Interviewer: What chemical problem does this site on the Streptomyces DUF416 family protein pose?

Designer: Its helices mix acidic side chains with hydrophobic ones, beside a loop bearing prolines and aromatic rings. A binder has to cover nonpolar surface while accommodating the neighboring charges. All structures and changes in binding here are computed, with no measurement to confirm them.

Interviewer: The target sequence is: MEEVDFSHEALVRELGEASPESHRIAAAMCVYRVLPVLERRIGSGATSAVPAGTWSPAMVAGEIFPILEVLRAGLDVGTDEELAEEDEEIEEIFAMTSEMVLRAFAEDFEISRWSDWCSSLCLDVHQAFDALVEEADQEPRFYPAGQYPDLTELQACELEDQVRILRLLRHRSQANDMDVVGIVEAGKARVAASLEQILEGGA

The minibinder starts as: MYSAKALLKMFKRILTFSSFPSEETRMERFEEIIRAIPDEEAVEEFRELLEGFRDRIDEEIADQLEELLDEREEELRNR

This is the structural model for those sequences.
């Protein structure tokens, strides 16, 4: 029996093998996990029509794009002047999460590419949270194809979530769908906590 | 839509710390960031950053990014 592996290589393999339905659900689950960031950018919950509660595999398979349209519409309200005044690290996180939604409406949309896009952006969002906490002096370097940076703490949690979700979606069942729900709720809570920590401690 | 500062941080992250399932995804993210650069002064900041990393990245990728920056500068000049 082979040991379970949560690595960049495992994620690339799972993404490469995923069905279109699995791509759609996994990408939407990346958006779900970063909803705390998106909702703060869009404004108060009073102006958002994003459904309350957990996004399940069944819901996402059926009805994700109307929800994405609501998010997209909220993002169109922003102004360049307000963005130019903010802390660039916080603004970077908002921009990355916004791009996950906006890419779903690209003219050249393709489901597996949207899934790759959401995967990489969601990993970067978690890396960005880690960087604001750690202040690590990592030497910057370019990673050519097939080479990967060391995972940061929150980023490792996110990568594990993405791999576990893709594996569960490969073998859909009521039990596996409920396991996905547990993973995405924990991940969303982790993002919410990280965002609150940064907003309280950024001064 | 995004400030030049935030865009520059995103660009630097892709150059240094991001991982990607494919080179195509990496280039798409670069292209989207460059298309959003708000003015010619910001384009020059991107060129300076890219030049600082040029000896550490594939020459083909660096050349592609320079072409995208040149195209964006032309768009901004003609608006």
């Amino acid at each position: 029996m082979e040991e379970v592996d949560f690595s960049h290589e495992a994620l690339v393999r799972e993404l490469g093998e995923a069905s279109p339905e699995s791509h759609r659900i996994a990408a939407a689950m990346c958006v779900y996990r970063v909803l705390p960031v998106l909702e703060r950018r869009i404004g108060s919950g009073a102006t958002s029509a994003v459904p309350a509660g957990t996004w399940s595999p069944a819901m996402v398979a059926g009805e994700i794009f109307p929800i994405l349209e609501v998010l997209r519409a909220g993002l169109d309200v922003g102004t360049d002047e307000e963005l130019a005044e903010e802390d660039e690290e916080i603004e970077e996180i908002f921009a990355m999460t916004s791009e996950m939604v906006l890419r779903a409406f690209a003219e050249d949309f393709e489901i597996s590419r949207w899934s790759d896009w959401c995967s990489s952006l969601c990993l970067d969002v978690h890396q960005a949270f880690d960087a604001l906490v750690e202040e690590a002096d990592q030497e910057p370097r370019f990673y050519p194809a097939g080479q990967y940076p060391d995972l940061t703490e929150l980023q490792a949690c996110e990568l594990e979530d993405q791999v576990r979700i893709l594996r569960l979606l490969r073998h859909r069942s009521q039990a596996n769908d409920m396991d996905v729900v547990g993973i995405v709720e924990a991940g969303k809570a982790r993002v919410a906590a990280s965002l609150e920590q940064i907003l309280e401690g950024g001064a | 839509m995004y400030s030049a500062k935030a865009l520059l941080k995103m660009f630097k992250r892709i150059l240094t710390f991001s991982s990607f399932p494919s080179e195509e995804t990496r280039m798409e993210r670069f292209e989207e960031i460059i298309r959003a650069i708000p003015d010619e002064e910001a384009v020059e900041e991107f060129r300076e950053l890219l030049e600082g990393f040029r000896d550490r990245i594939d020459e083909e990728i660096a050349d592609q990014l320079e072409e995208l920056l040149d195209e964006r500068e032309e768009e901004l000049r003609n608006r």

Take I57M first. The binder's Ile57, in a loop, rests against target Phe142. Might this variant be expected to bind more poorly?

Designer: No, it should bind better, and it becomes the parent sequence. Met57 keeps that contact, and binder Thr16 gains one with target Arg141, though binder Glu23 loses a hydrogen bond. Flexible, unbranched methionine may fit the ring more comfortably.

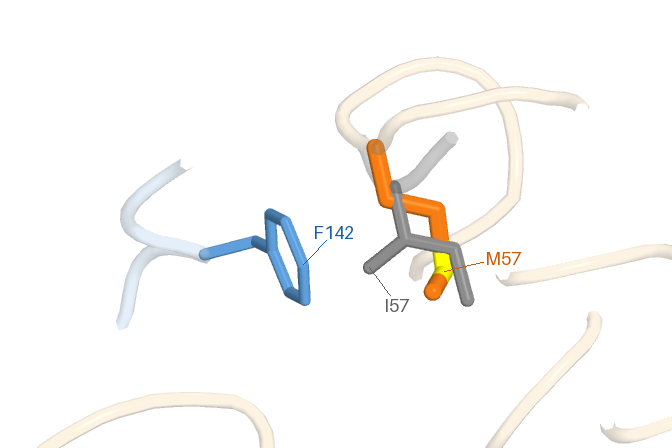
I57M beside target Phe142, with the old side chain gray, the new one orange and target residues blue. In every panel, a dashed line is a polar contact in that particular model; a bond that most other predictions lack is treated as absent in the text.

Interviewer: The binder's loop residue Pro21 sits against target Leu15 and Asp116. True or false: P21N strengthens predicted binding.

Designer: False; it gets far weaker. Asn21 keeps both contacts and hydrogen-bonds to target Asp116 and Ser119, but binder Arg29 loses its bond to target Ser120. Proline's rigidity may matter more than added polar contacts.

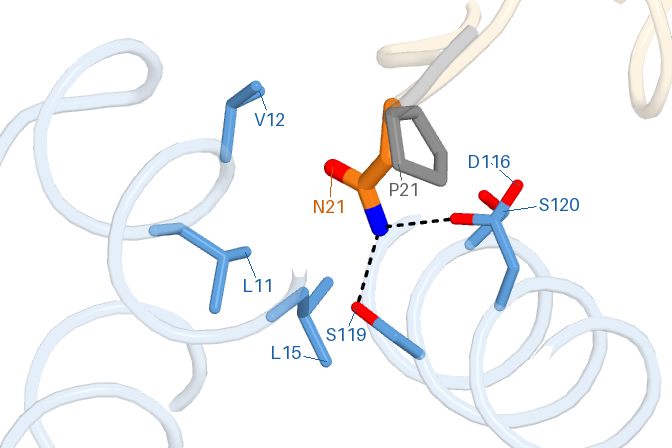
P21N with target Leu15, Asp116 and Ser119.

Interviewer: Binder Tyr2 touches target Ala95 and Glu99, hydrogen-bonding to the latter. How would you describe the impact of Y2K?

Designer: Negative, most likely. Lys2 forms a salt bridge with Glu99, but the packing goes, as does binder Ser3's backbone bond to target Glu91. An exposed charge pair probably cannot replace the ring's broad surface.

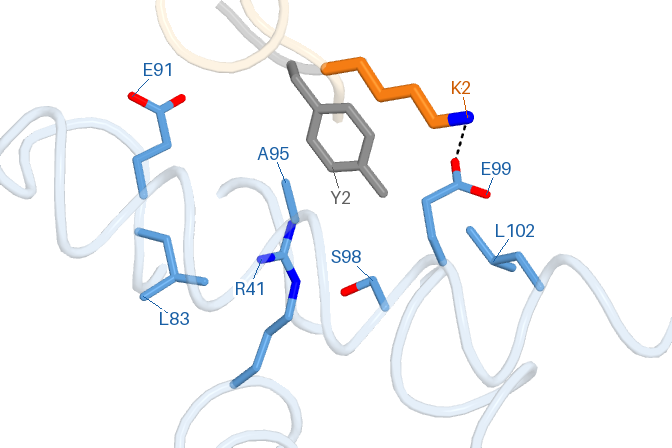
Y2K with target Ala95 and Glu99.

Interviewer: Glu23, in the binder's second helix, only grazes target Ala145. Might E23I be expected to bind more poorly?

Designer: Yes, much poorer binding is expected. Ile23 finds no stable partner, and binder Tyr2 and Phe17 lose hydrogen bonds to the target. So small a local contact doesn't explain so large an effect.

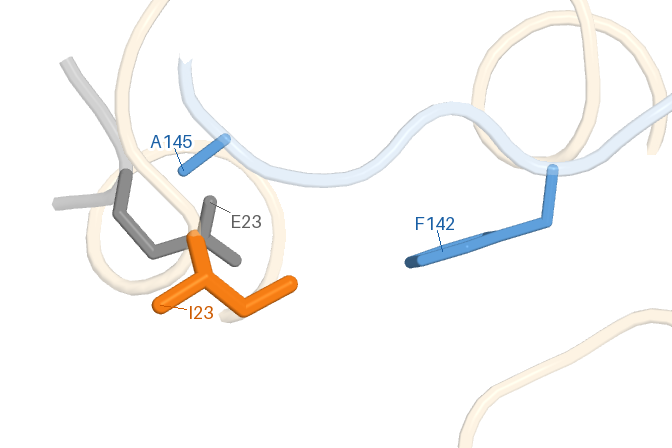
E23I near target Phe142 and Ala145.

Interviewer: The binder's loop residue Ser19 hydrogen-bonds to target His8. True or false: S19F improves modelled binding.

Designer: True, and the mutation joins the parent sequence. Phe19 nestles among target His8, Leu11, Val12, Leu123 and Tyr148, while its backbone bonds to target Ser120, which binder Phe20 stops touching. The ring seems to fill a largely hydrophobic pocket that serine leaves empty.

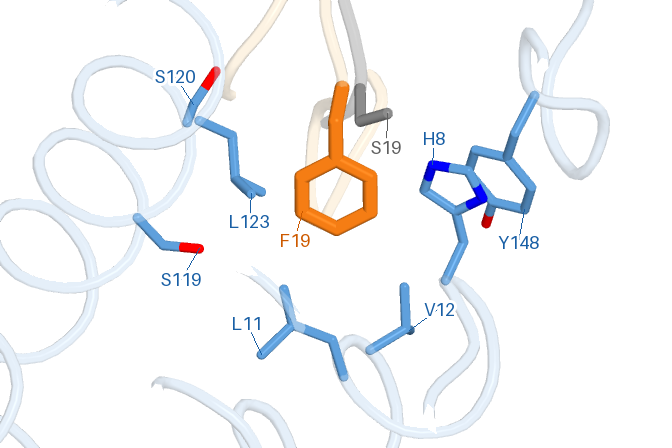
S19F among target His8, Leu11, Val12, Leu123 and Tyr148.

Interviewer: Phe17, in the binder's first helix, contacts target Gln138 and Pro140, and its backbone bonds to target Gln127. What impact would F17P have?

Designer: A strongly negative one, by prediction. Pro17 retains the bond and touches target Gln127, Gln138 and Pro149, but leaves Pro140, and binder Thr16 loses target Arg141. Proline, lacking an amide hydrogen, may distort the helix end.

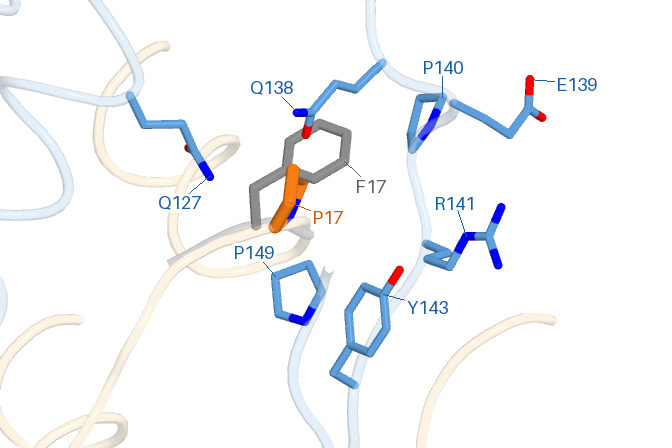
F17P with target Gln127, Gln138, Pro140 and Pro149.

Interviewer: Binder Met57 lies against target Phe142. Might M57W be expected to weaken binding?

Designer: Yes, it should be far weaker. Trp57 still meets Phe142, but binder Thr16 loses target Arg141. The bulky, rigid indole perhaps displaces this target loop.

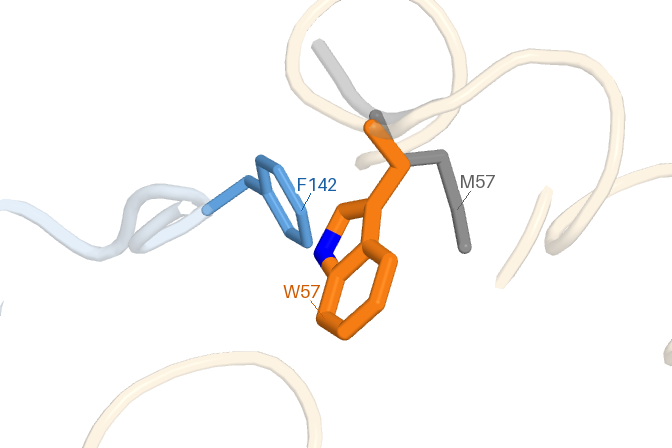
M57W beside target Phe142.

Interviewer: Back to binder Phe17, with its contacts to target Gln127, Gln138 and Pro140. True or false: F17Q strengthens predicted binding.

Designer: False; it is essentially unchanged, so phenylalanine stays. Gln17 keeps the backbone bond and leans on Gln127, giving up the other two. That suggests the ring is dispensable, and that proline's trouble lies in backbone shape.

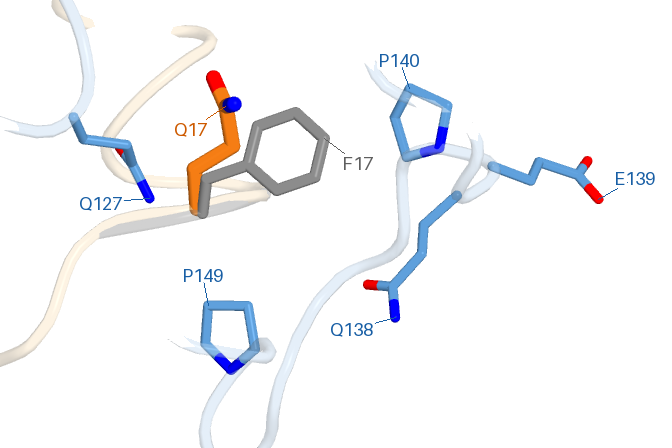
F17Q with target Gln127, Gln138 and Pro140.

Interviewer: The binder's loop residue Arg56 just brushes target Pro140 and Phe142. How would you describe the impact of R56V?

Designer: Negative, most likely. Val56 has only a faint contact with Phe142. The contacts explain little, though a branched hydrophobic residue may suit this loop poorly.

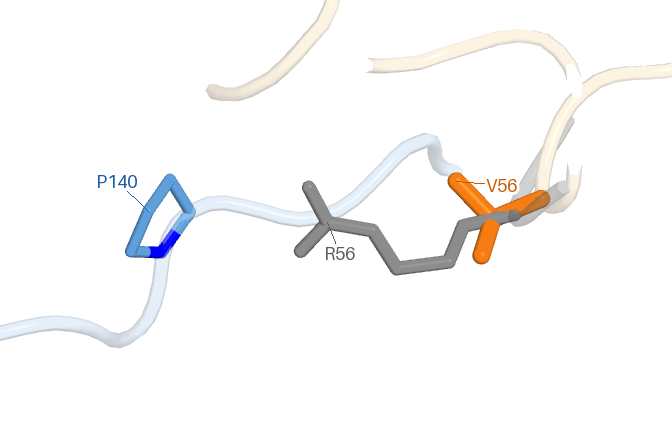
R56V near target Pro140.

Interviewer: Arg13, in the binder's first helix, forms a salt bridge with target Glu92, hydrogen-bonds to Gln127 and touches Asp124 and Ala128. Might R13K be expected to bind more poorly?

Designer: Yes, far more poorly in the model. Lys13 keeps the bridge and the bond but trades Ala128 for target Met96, and binder Phe17 loses its backbone bond to Gln127. Charge alone seems insufficient; arginine's flat, branching guanidinium group may organize this region.

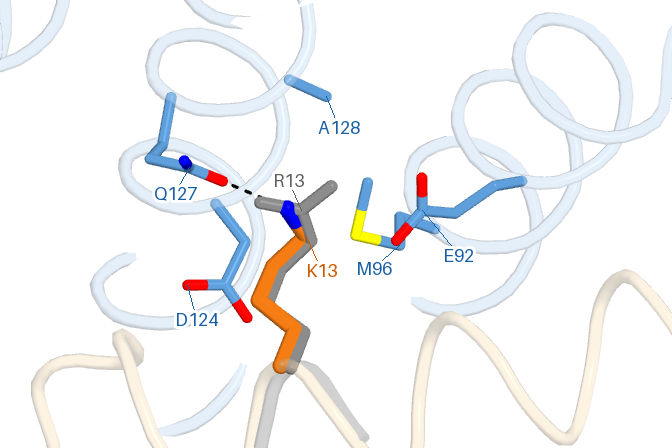
R13K with target Glu92, Met96, Asp124, Gln127 and Ala128.

Interviewer: True or false: R13Y, replacing that same arginine between target Glu92 and Gln127, strengthens predicted binding.

Designer: False; it gets much weaker. Tyr13 lies against target Met96 and Ala128 with neither polar link, and Phe17's backbone bond again disappears. Binder Lys9 picks up a salt bridge to Glu92, apparently without compensating. This spot seems to need arginine's charge and shape together.

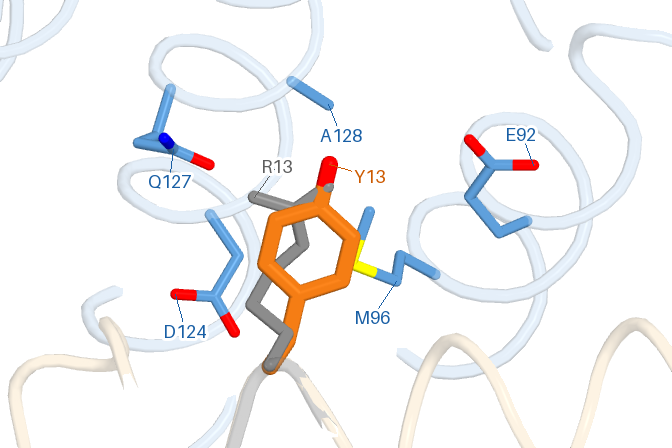
R13Y with target Glu92, Met96, Gln127 and Ala128.

Interviewer: Glu32, in the binder's second helix, touches target Trp117 and pairs with target Arg103, close to the target's Glu99. What impact would E32R have?

Designer: A positive one, most likely, and it enters the parent sequence. Arg32 gives up Arg103, stays on Trp117 and forms a salt bridge with Glu99. Turning repulsion into attraction plausibly accounts for the gain.

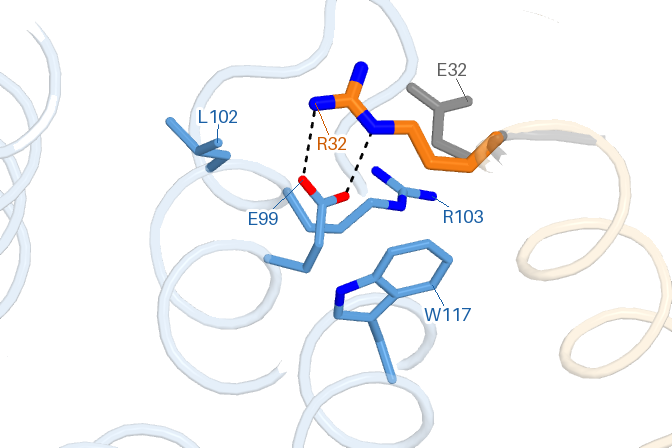
E32R with target Glu99, Arg103 and Trp117.

Interviewer: Binder Phe17 now touches target Gln138, Glu139 and Pro140, and still bonds to Gln127. Might F17Y be expected to bind more poorly?

Designer: No; binding should be similar, and the parent sequence stands. Tyr17 holds the backbone bond and contacts Gln127 and Pro140. Again, the exact side-chain contacts seem secondary here.

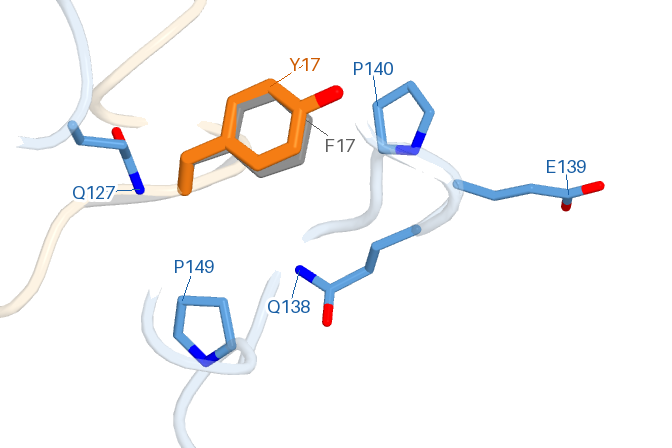
F17Y with target Gln127, Gln138, Glu139 and Pro140.

Interviewer: Binder Thr16 sits against target Pro140 and Arg141. True or false: T16G improves computed binding.

Designer: False; it hardly changes, so threonine remains. Gly16 makes a backbone-to-backbone hydrogen bond with Arg141, and binder Phe53 and Asp58 gain contact with target Phe142. These may offset the lost packing.

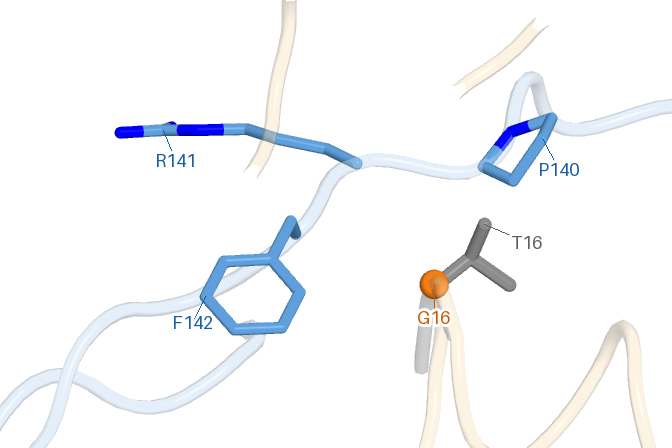
T16G with target Pro140, Arg141 and Phe142.

Interviewer: Binder Lys9 lies along target Glu88, Glu89 and Glu92, with a salt bridge to Glu89. How would you describe the impact of K9L?

Designer: Negligible, most likely, and lysine is kept. Leu9 touches all three glutamates without the bridge, which suggests that this charge pair adds little.

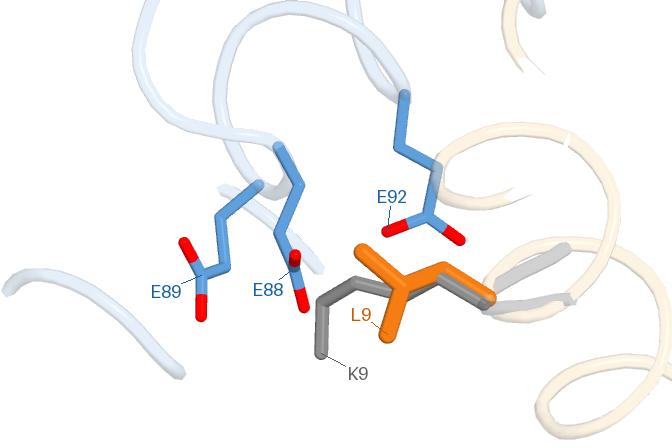
K9L with target Glu88, Glu89 and Glu92.

Interviewer: Consider binder Arg56 again, at the fringe of target Pro140 and Phe142. Might R56Q be expected to bind more poorly?

Designer: No; it should bind about as well, and it isn't adopted. Gln56 meets target Arg141 and bonds to the backbone of Phe142, while binder Ile61 loses that ring. Set beside valine, this suggests a long polar side chain matters more than charge.

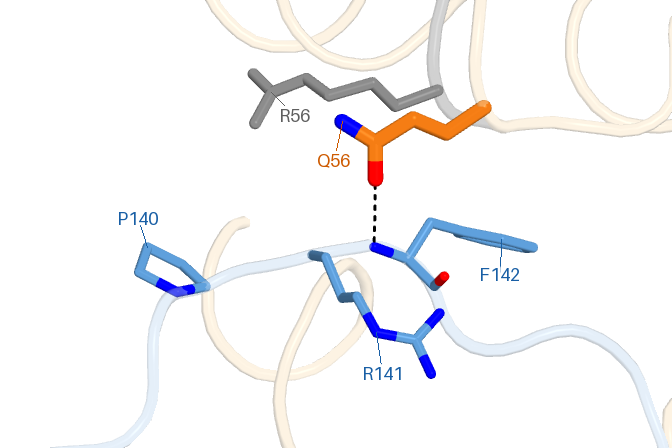
R56Q with target Pro140, Arg141 and Phe142.

Interviewer: Which design comes out best across the rounds?

Designer: The one carrying I57M+S19F+E32R, predicted to bind far better than the start, with a confidently modelled interface. Its sequence is: MYSAKALLKMFKRILTFSFFPSEETRMERFERIIRAIPDEEAVEEFRELLEGFRDRMDEEIADQLEELLDEREEELRNR

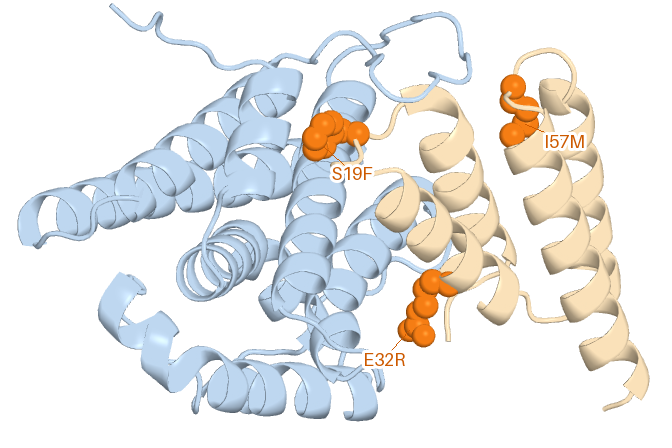
The final complex, with the target pale blue, the binder pale orange and the side chains changed from the start as orange spheres.

Interviewer: So what does this target want from a binder?

Designer: The predictions favor an aromatic ring at binder position 19, in the pocket by target Leu11, Val12 and Leu123, and flexible methionine at 57, against target Phe142. They favor arginine at 13, between target Glu92 and Gln127, and at 32, facing target Glu99, along with keeping the binder's Tyr2, Pro21 and Glu23. Binder positions 9, 16 and 17 look more forgiving, and 56 appears to prefer something long and polar.

They argue against proline at 17, tryptophan at 57, branched hydrophobic residues at 23 or 56, and a negative charge beside target Glu99. They also caution against giving up a well-placed ring or a rigid proline merely to add a salt bridge or hydrogen bond.